# Side-chain choices in a minibinder against a RelE/StbE family toxin

The target is a bacterial RelE/StbE family addiction module toxin.

Target sequence: MIWAVEFLPEAEDDFSRLDGSRQRLIAKAIEKARKNPLPSTEGGYGKPLGNHSVSALAELLKIKLKQQGLRIVYRLQRTDTRMLIIVIGVRTDGEVYKETQRRIDRHK

Starting binder: NKKKDSPNSLMGVIKKLMKEIEEAALRIANGSDSADKPVSKKAFRIYYRKAAMKELGMNYKNAEADAEYKAEEYKKKYGAPDEDQ

Co-folded model of the target and the binder:
Amino acid sequence: MIWAVEFLPEAEDDFSRLDGSRQRLIAKAIEKARKNPLPSTEGGYGKPLGNHSVSALAELLKIKLKQQGLRIVYRLQRTDTRMLIIVIGVRTDGEVYKETQRRIDRHK
Amino acid sequence: NKKKDSPNSLMGVIKKLMKEIEEAALRIANGSDSADKPVSKKAFRIYYRKAAMKELGMNYKNAEADAEYKAEEYKKKYGAPDEDQ
Repeated sequence: MIWAVEFLPEAEDDFSRLDGSRQRLIAKAIEKARKNPLPSTEGGYGKPLGNHSVSALAELLKIKLKQQGLRIVYRLQRTDTRMLIIVIGVRTDGEVYKETQRRIDRHK
Repeated sequence: NKKKDSPNSLMGVIKKLMKEIEEAALRIANGSDSADKPVSKKAFRIYYRKAAMKELGMNYKNAEADAEYKAEEYKKKYGAPDEDQ
């Protein structure tokens, strides 16, 4: 199965602010996740954003780069076989969750 | 009017990585004068899985599933036999 990847403009801006070594790590993490962006409970690489069921309803998932403290947040679009990258960066889980919701609301 | 993807854009960096993984999988095949001689679908699947596990840190299950897909794509593109002869 092939998953497309798309980016919000703000996520591209997030990426551009990282140094080159972090950019390579983010690109690797995205390509890995694109091979299977389903939740980890379904065998994929995505983990629910936050500890609440709300993110599961919106199919908001994250990839955490533990050693670097980096997070990537995406929306899983199952019917379109697409992952939409929403946020990239060094943020706490709370900050990442709030920024994700703000960006989603902006693009409604 | 979007410009071409630059090598430093997010998509540009991802495309470069994708090329590197495919090239790593094909490295064994370059023992011929022609870089375009196809290895078998089976050989490509094995080398691609190993490259995906090494370069992306994929687990075996997901890397094998991706390699099966990529090997079919490779066979169609290059007319590769199913197995080495």

Every structure and binding outcome here comes from computation, not from experiment.

## Helix 2 and the loops

Round 1 tests Leu56→Phe/Lys70→Arg. Binder Leu56, in helix 2, rests against target Lys28, Glu31 and Lys32, while binder Lys70, in helix 3, lies near the similarly charged target Lys35. Swapped into the reference (the best design so far), the pair is predicted to impair binding severely. No reliable pose emerges. The ring may be too bulky, but the two effects cannot be separated.

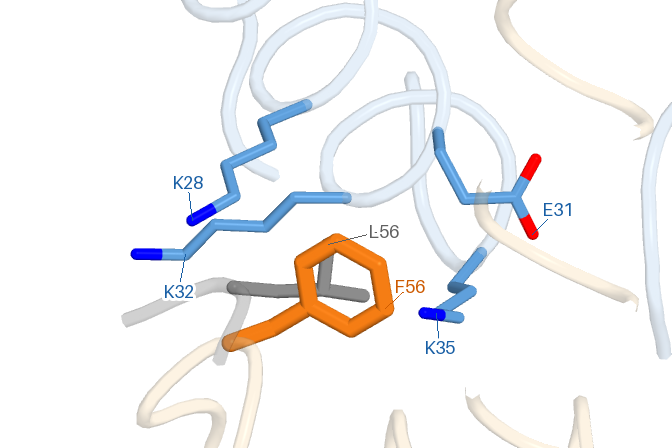
Leu56→Phe, with the old side chain gray, the new one orange and target Lys28, Glu31, Lys32 and Lys35 blue. Here and below, any dashes link polar atoms that lie close in one sampled model; the discussion ignores those that don't recur across predictions.

Round 2 changes the same leucine alone, with Leu56→Val. Under this mutation, predicted affinity falls steeply, and the binder's placement is uncertain. Shorter, β-branched valine probably cannot match leucine's reach across the aliphatic stems of the target's charged side chains.

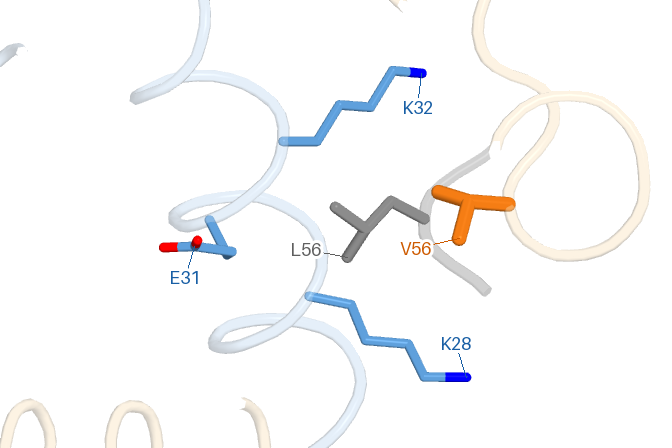
Leu56→Val, overlaid on the reference pose beside target Lys28, Glu31 and Lys32.

Round 3 makes Asn59→Trp in the loop after helix 2, where the binder's backbone hydrogen-bonds to target Tyr45. In this model, the binder appears far worse at binding. Without a dependable pose, one can only suggest that the large indole disturbs the loop.

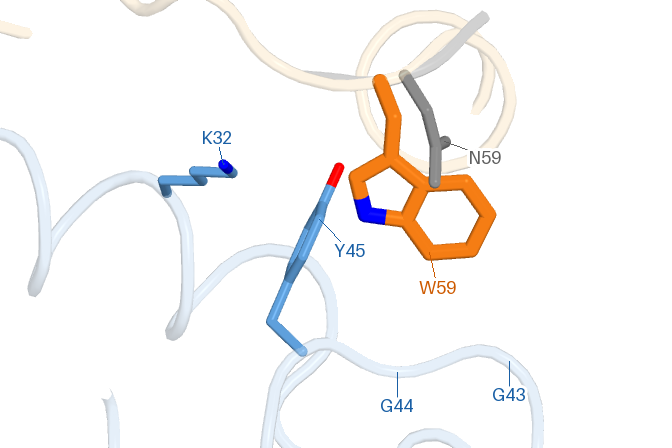
Asn59→Trp, overlaid on the reference pose near target Gly43 and Tyr45.

Round 4 applies Ser9→Asp to a loop residue that grazes target Phe15. The variant shows much poorer computed binding and no settled pose. So slight a contact explains little, although repulsion from nearby target Glu12 is possible.

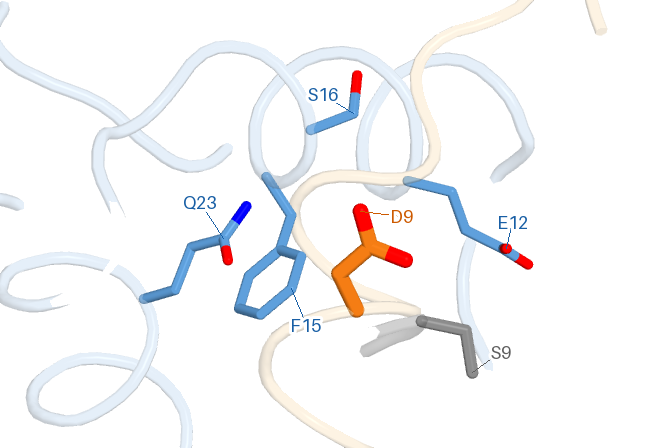
Ser9→Asp, overlaid on the reference pose near target Glu12 and Phe15.

## Helix 1 and its neighbors

Round 5 combines Met18→Lys/Leu56→Tyr. Both original residues touch target Glu31, the methionine from helix 1. The prediction classes the pair as strongly affinity-reducing and leaves its contacts unresolved. Lysine might seem a natural partner for glutamate, but its effect is confounded with that of the ring at binder position 56.

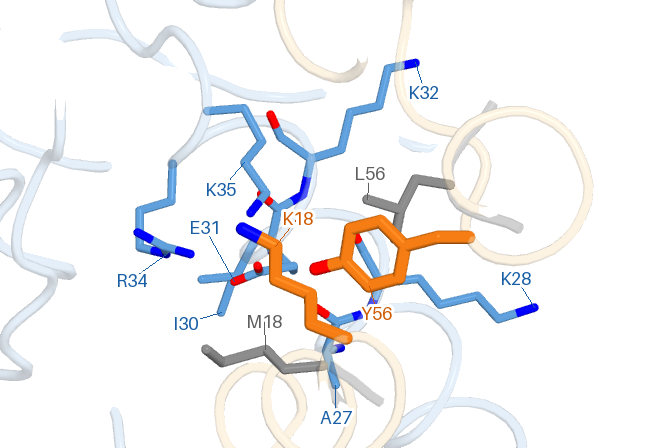
Met18→Lys/Leu56→Tyr, overlaid on the reference pose around target Lys28, Glu31 and Arg34.

Round 6 introduces Leu10→Val/Met11→Phe. Binder Leu10 nestles among target Phe7, Phe15 and Ile30, and binder Met11 covers target Val5 and Phe7. This pair is expected to hurt binding. No trustworthy pose results, but since both replacements are hydrophobic, shape probably matters on this nonpolar patch.

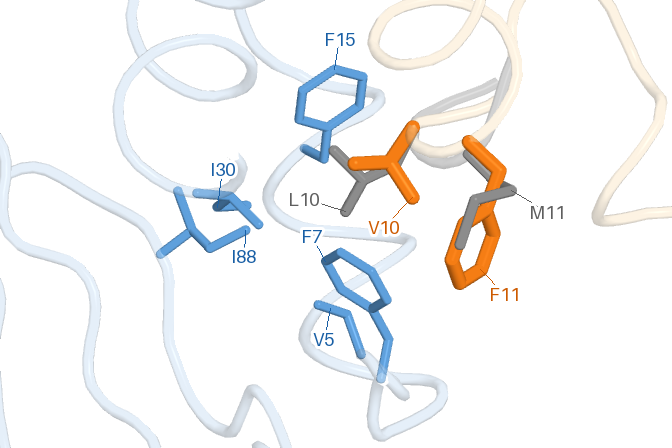
Leu10→Val/Met11→Phe with target Val5, Phe7, Phe15 and Ile30.

Round 7 tries Ile14→Gln/Leu56→Asp. Binder Ile14 contacts target Phe7, Ala27 and Ile30, and the leucine lies along the target helix. Placed in the reference, the mutations greatly weaken modelled binding. The pose is uncertain, plausibly because both trade nonpolar packing for polar groups that are costly to bury.

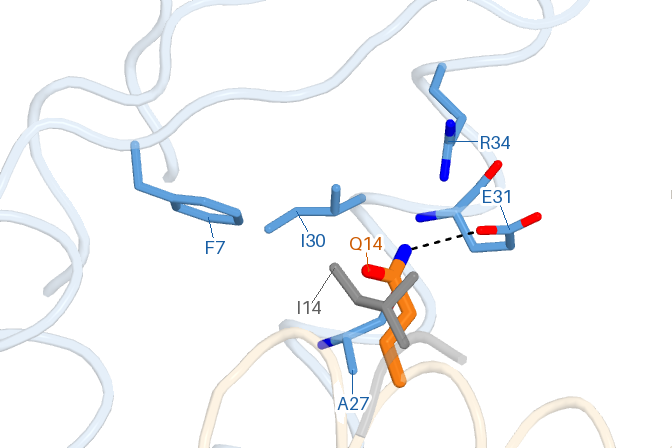
Ile14→Gln with target Phe7, Ala27 and Ile30.

Round 8 makes Met18→Glu, replacing the methionine that leans on target Glu31. Predicted affinity moves upward, and the variant becomes the reference. Binder Glu18 still touches that glutamate, despite their like charges, and adds a salt bridge to target Arg34. The attraction apparently outweighs the repulsion, so a charge is best judged against all of its neighbors.

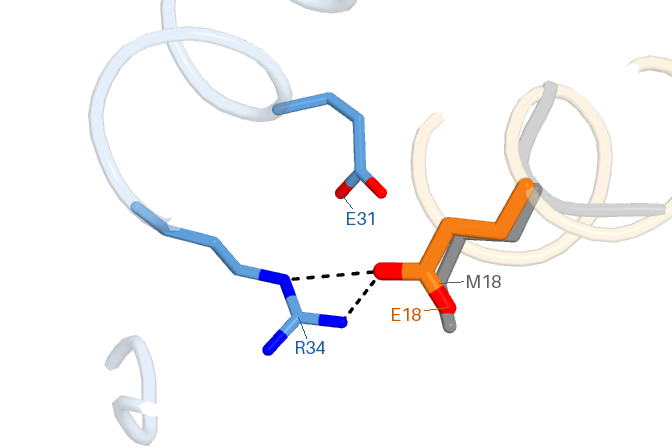
Met18→Glu with target Glu31 and Arg34.

## Along the target's charged helix

Round 9 tests Leu17→Asn/Asp66→Glu. Binder Leu17, in helix 1, meets target Ala27 and Lys28, and binder Asp66, in helix 3, forms a salt bridge with target Lys35. The model leaves this binder far worse at binding, with no clear placement. Asparagine gives up nonpolar surface and glutamate extends the charge's reach, and either could be responsible.

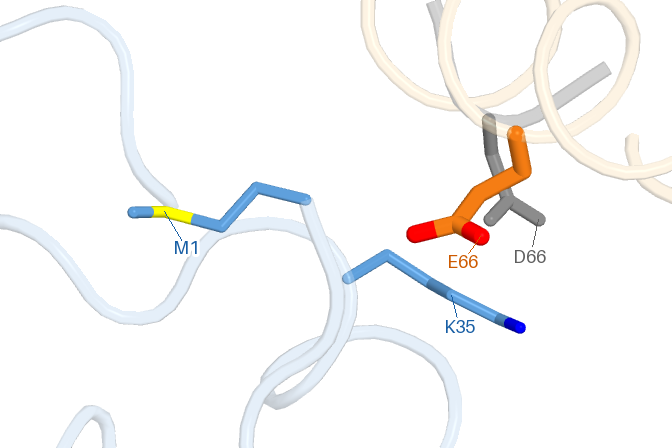
Asp66→Glu, overlaid on the reference pose near target Met1 and Lys35.

Round 10 applies Met58→Ser/Asp66→Arg to a loop methionine and the same aspartate, both touching target Lys35. The variant shows much poorer predicted binding. Its contacts cannot be assigned, but serine probably loses packing, and arginine may repel the target lysine.

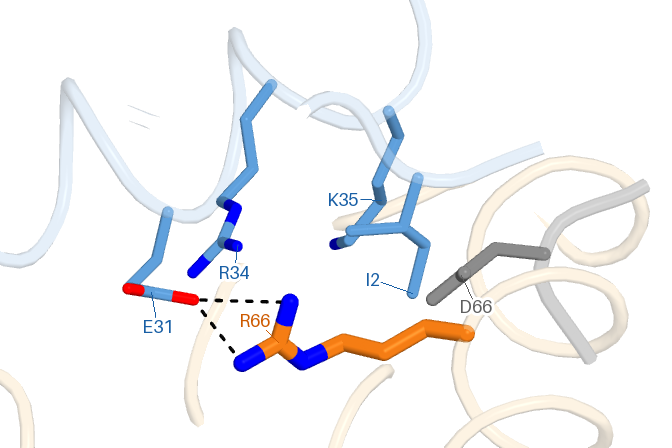
Asp66→Arg with target Ile2, Arg34 and Lys35.

Round 11 makes Leu17→Val, shortening the side chain over target Ala27 and Lys28. The mutation is computed to be affinity-enhancing and joins the reference. Valine keeps both contacts and adds target Glu31, while binder Glu55 gains a backbone hydrogen bond to target Lys28. A compact nonpolar residue may let the helices settle closer. The same substitution fares badly at binder position 56, so its value depends on the site.

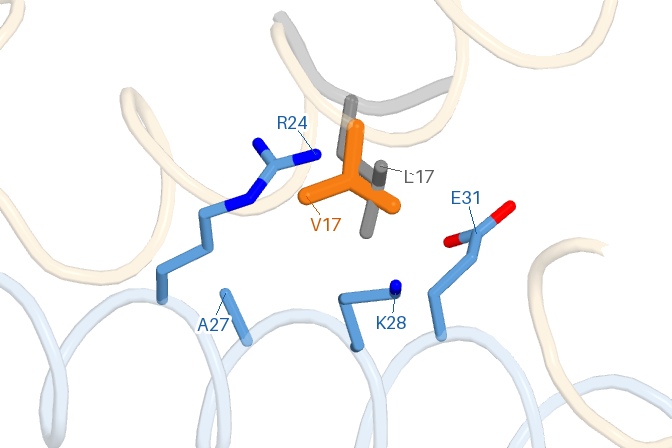
Leu17→Val with target Ala27, Lys28 and Glu31.

Round 12 turns to Glu20→Asp, at a helix 1 residue that pairs with target Arg24. Binding is expected to stay about the same, and the reference keeps glutamate. Aspartate retains the salt bridge, probably because the flexible arginine can reach either acid.

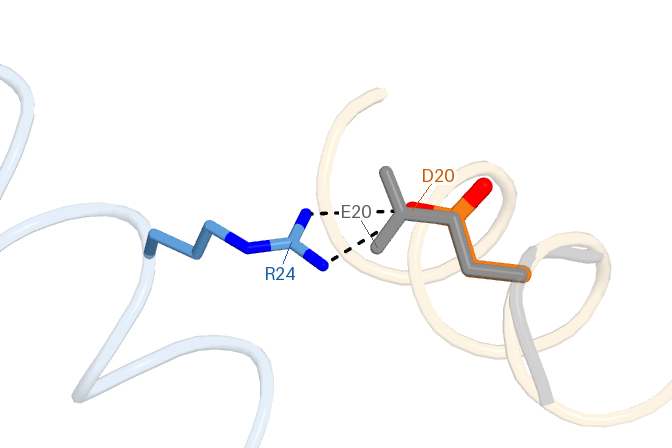
Glu20→Asp with target Arg24.

Round 13 combines Val17→Arg/Tyr48→Val. The binder's valine sits against target Ala27, Lys28 and Glu31, and its helix 2 tyrosine just brushes target Lys35. Introduced into the reference, the pair sharply impairs predicted binding. No credible pose is found. Arginine may crowd the site and repel target Lys28, though losing the tyrosine could also matter.

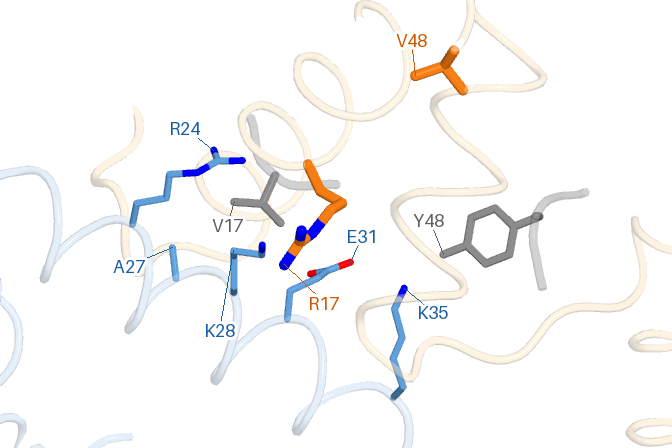
Val17→Arg/Tyr48→Val, overlaid on the reference pose near target Lys28, Glu31 and Lys35.

Round 14 tries Tyr47→Gly/Asp66→Ala. Binder Tyr47, in helix 2, has no lasting target contact, whereas the aspartate bridges to target Lys35. Under these mutations, modelled affinity rises, and both are carried forward.

Binder Ala66 loses the salt bridge but still touches target Lys35. That lysine now pairs with binder Glu18, packs against binder Tyr48 and Leu56, and is no longer close to binder Lys70. This rearrangement may more than repay the lost bridge, although neither mutation can be credited alone.

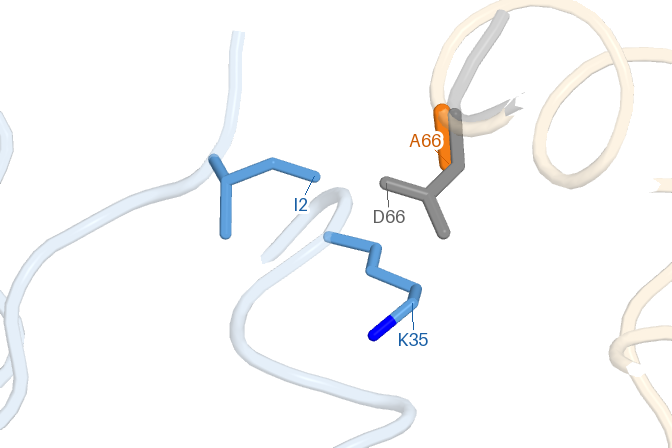
Asp66→Ala with target Ile2 and Lys35.

Round 15 introduces Ser9→Asn/Leu56→Tyr. The serine skims target Glu12 and Phe15, and the leucine now contacts target Lys28, Glu31, Lys32 and Lys35. In this model, binding appears far worse. Binder Asn9 makes no stable contact, and binder Tyr56 keeps only target Lys28. Other losses include the hydrogen bond from binder Gly57 to target Lys32 and the packing of binder Val17 against target Glu31. A poorly fitting ring is a plausible cause, consistent with the earlier aromatic variants here.

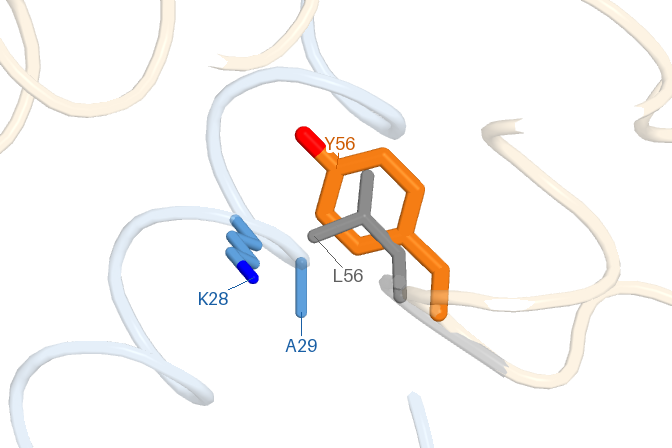
Leu56→Tyr near target Lys28 and Ala29, with the reference binder overlaid on the new pose.

## The hydrophobic patch and the loop after helix 2

Round 16 tests Met11→Tyr/Ile14→Tyr. The methionine lies on target Val5 and Phe7, and the isoleucine on target Ala27 and Ile30. The variant shows much poorer computed binding. Binder Tyr14 hydrogen-bonds to target Glu31 and Arg34 but leaves target Ala27, and binder Tyr11 retains only target Phe7. Binder Leu10 and Val13 also lose packing. The rings seem to disrupt a close fit, at a cost that the new hydrogen bonds do not repay.

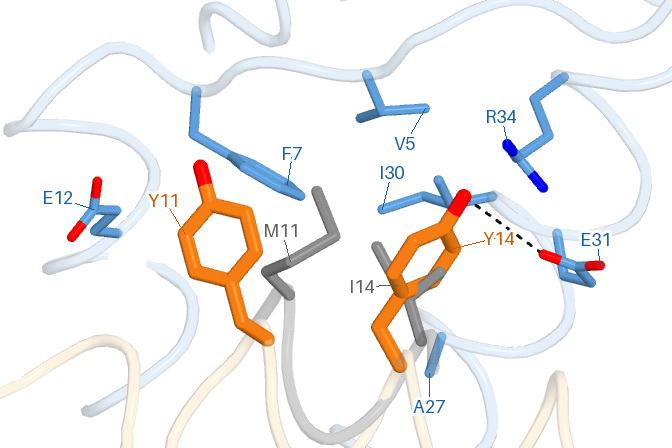
Met11→Tyr/Ile14→Tyr with target Phe7, Ile30, Glu31 and Arg34.

Round 17 changes that methionine alone, with Met11→Arg. The prediction classes it as roughly affinity-neutral, so the reference stands. Arginine lies against target Phe7, hydrogen-bonds to the backbone of target Val5 and forms a salt bridge with target Glu6, while binder Leu10 loses target Ile30. Its flexible stem probably stands in for methionine, with gains and losses balancing.

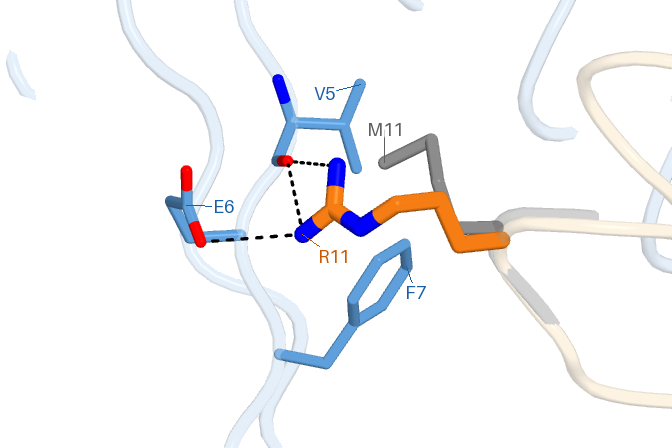
Met11→Arg with target Val5, Glu6 and Phe7.

Round 18 considers Gly57→Ala, at the loop residue whose backbone hydrogen-bonds to target Lys32. It is predicted to hurt binding badly, and the pose becomes unreliable. The turn may need backbone angles that glycine adopts more easily, or may lack room for a methyl group.

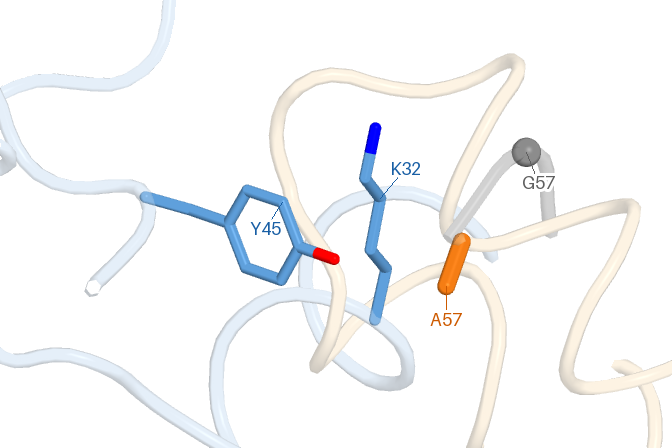
Gly57→Ala, overlaid on the reference pose near target Lys32 and Tyr45.

## The whole interface

The best design carries Leu17→Val/Met18→Glu/Tyr47→Gly/Asp66→Ala and is predicted to bind far better than the start.

Its sequence: NKKKDSPNSLMGVIKKVEKEIEEAALRIANGSDSADKPVSKKAFRIGYRKAAMKELGMNYKNAEAAAEYKAEEYKKKYGAPDEDQ

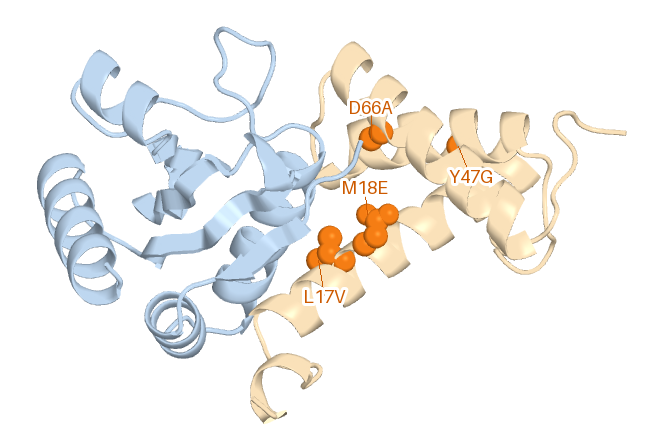
The final complex, with the target pale blue, the binder pale orange and side chains that differ from the start as orange spheres.

The predictions favor aliphatic side chains along binder helix 1. Leu10, Met11, Val13 and Ile14 cover the patch formed by target Val5, Phe7, Phe15, Ala27 and Ile30, with arginine tolerated at position 11 and compact valine preferred at 17. Acids at binder positions 18 and 20 complement the target's basic residues, and either length serves at 20.

Further along the binder, the predictions favor Leu56 against the target's charged helix, followed by Gly57 and Asn59 in the loop. Binder Tyr48, Met58 and Ala66 surround target Lys35, and the untested binder Asn62 hydrogen-bonds to target Asn36, Gly43 and Tyr45.

Single mutations argue against aspartate at binder position 9, valine at 56, alanine at 57 and tryptophan at 59. Paired mutations argue, less conclusively, against aromatic rings at 11, 14 and 56, polar or charged residues at 14, 17 and 56, and long charged side chains at 66.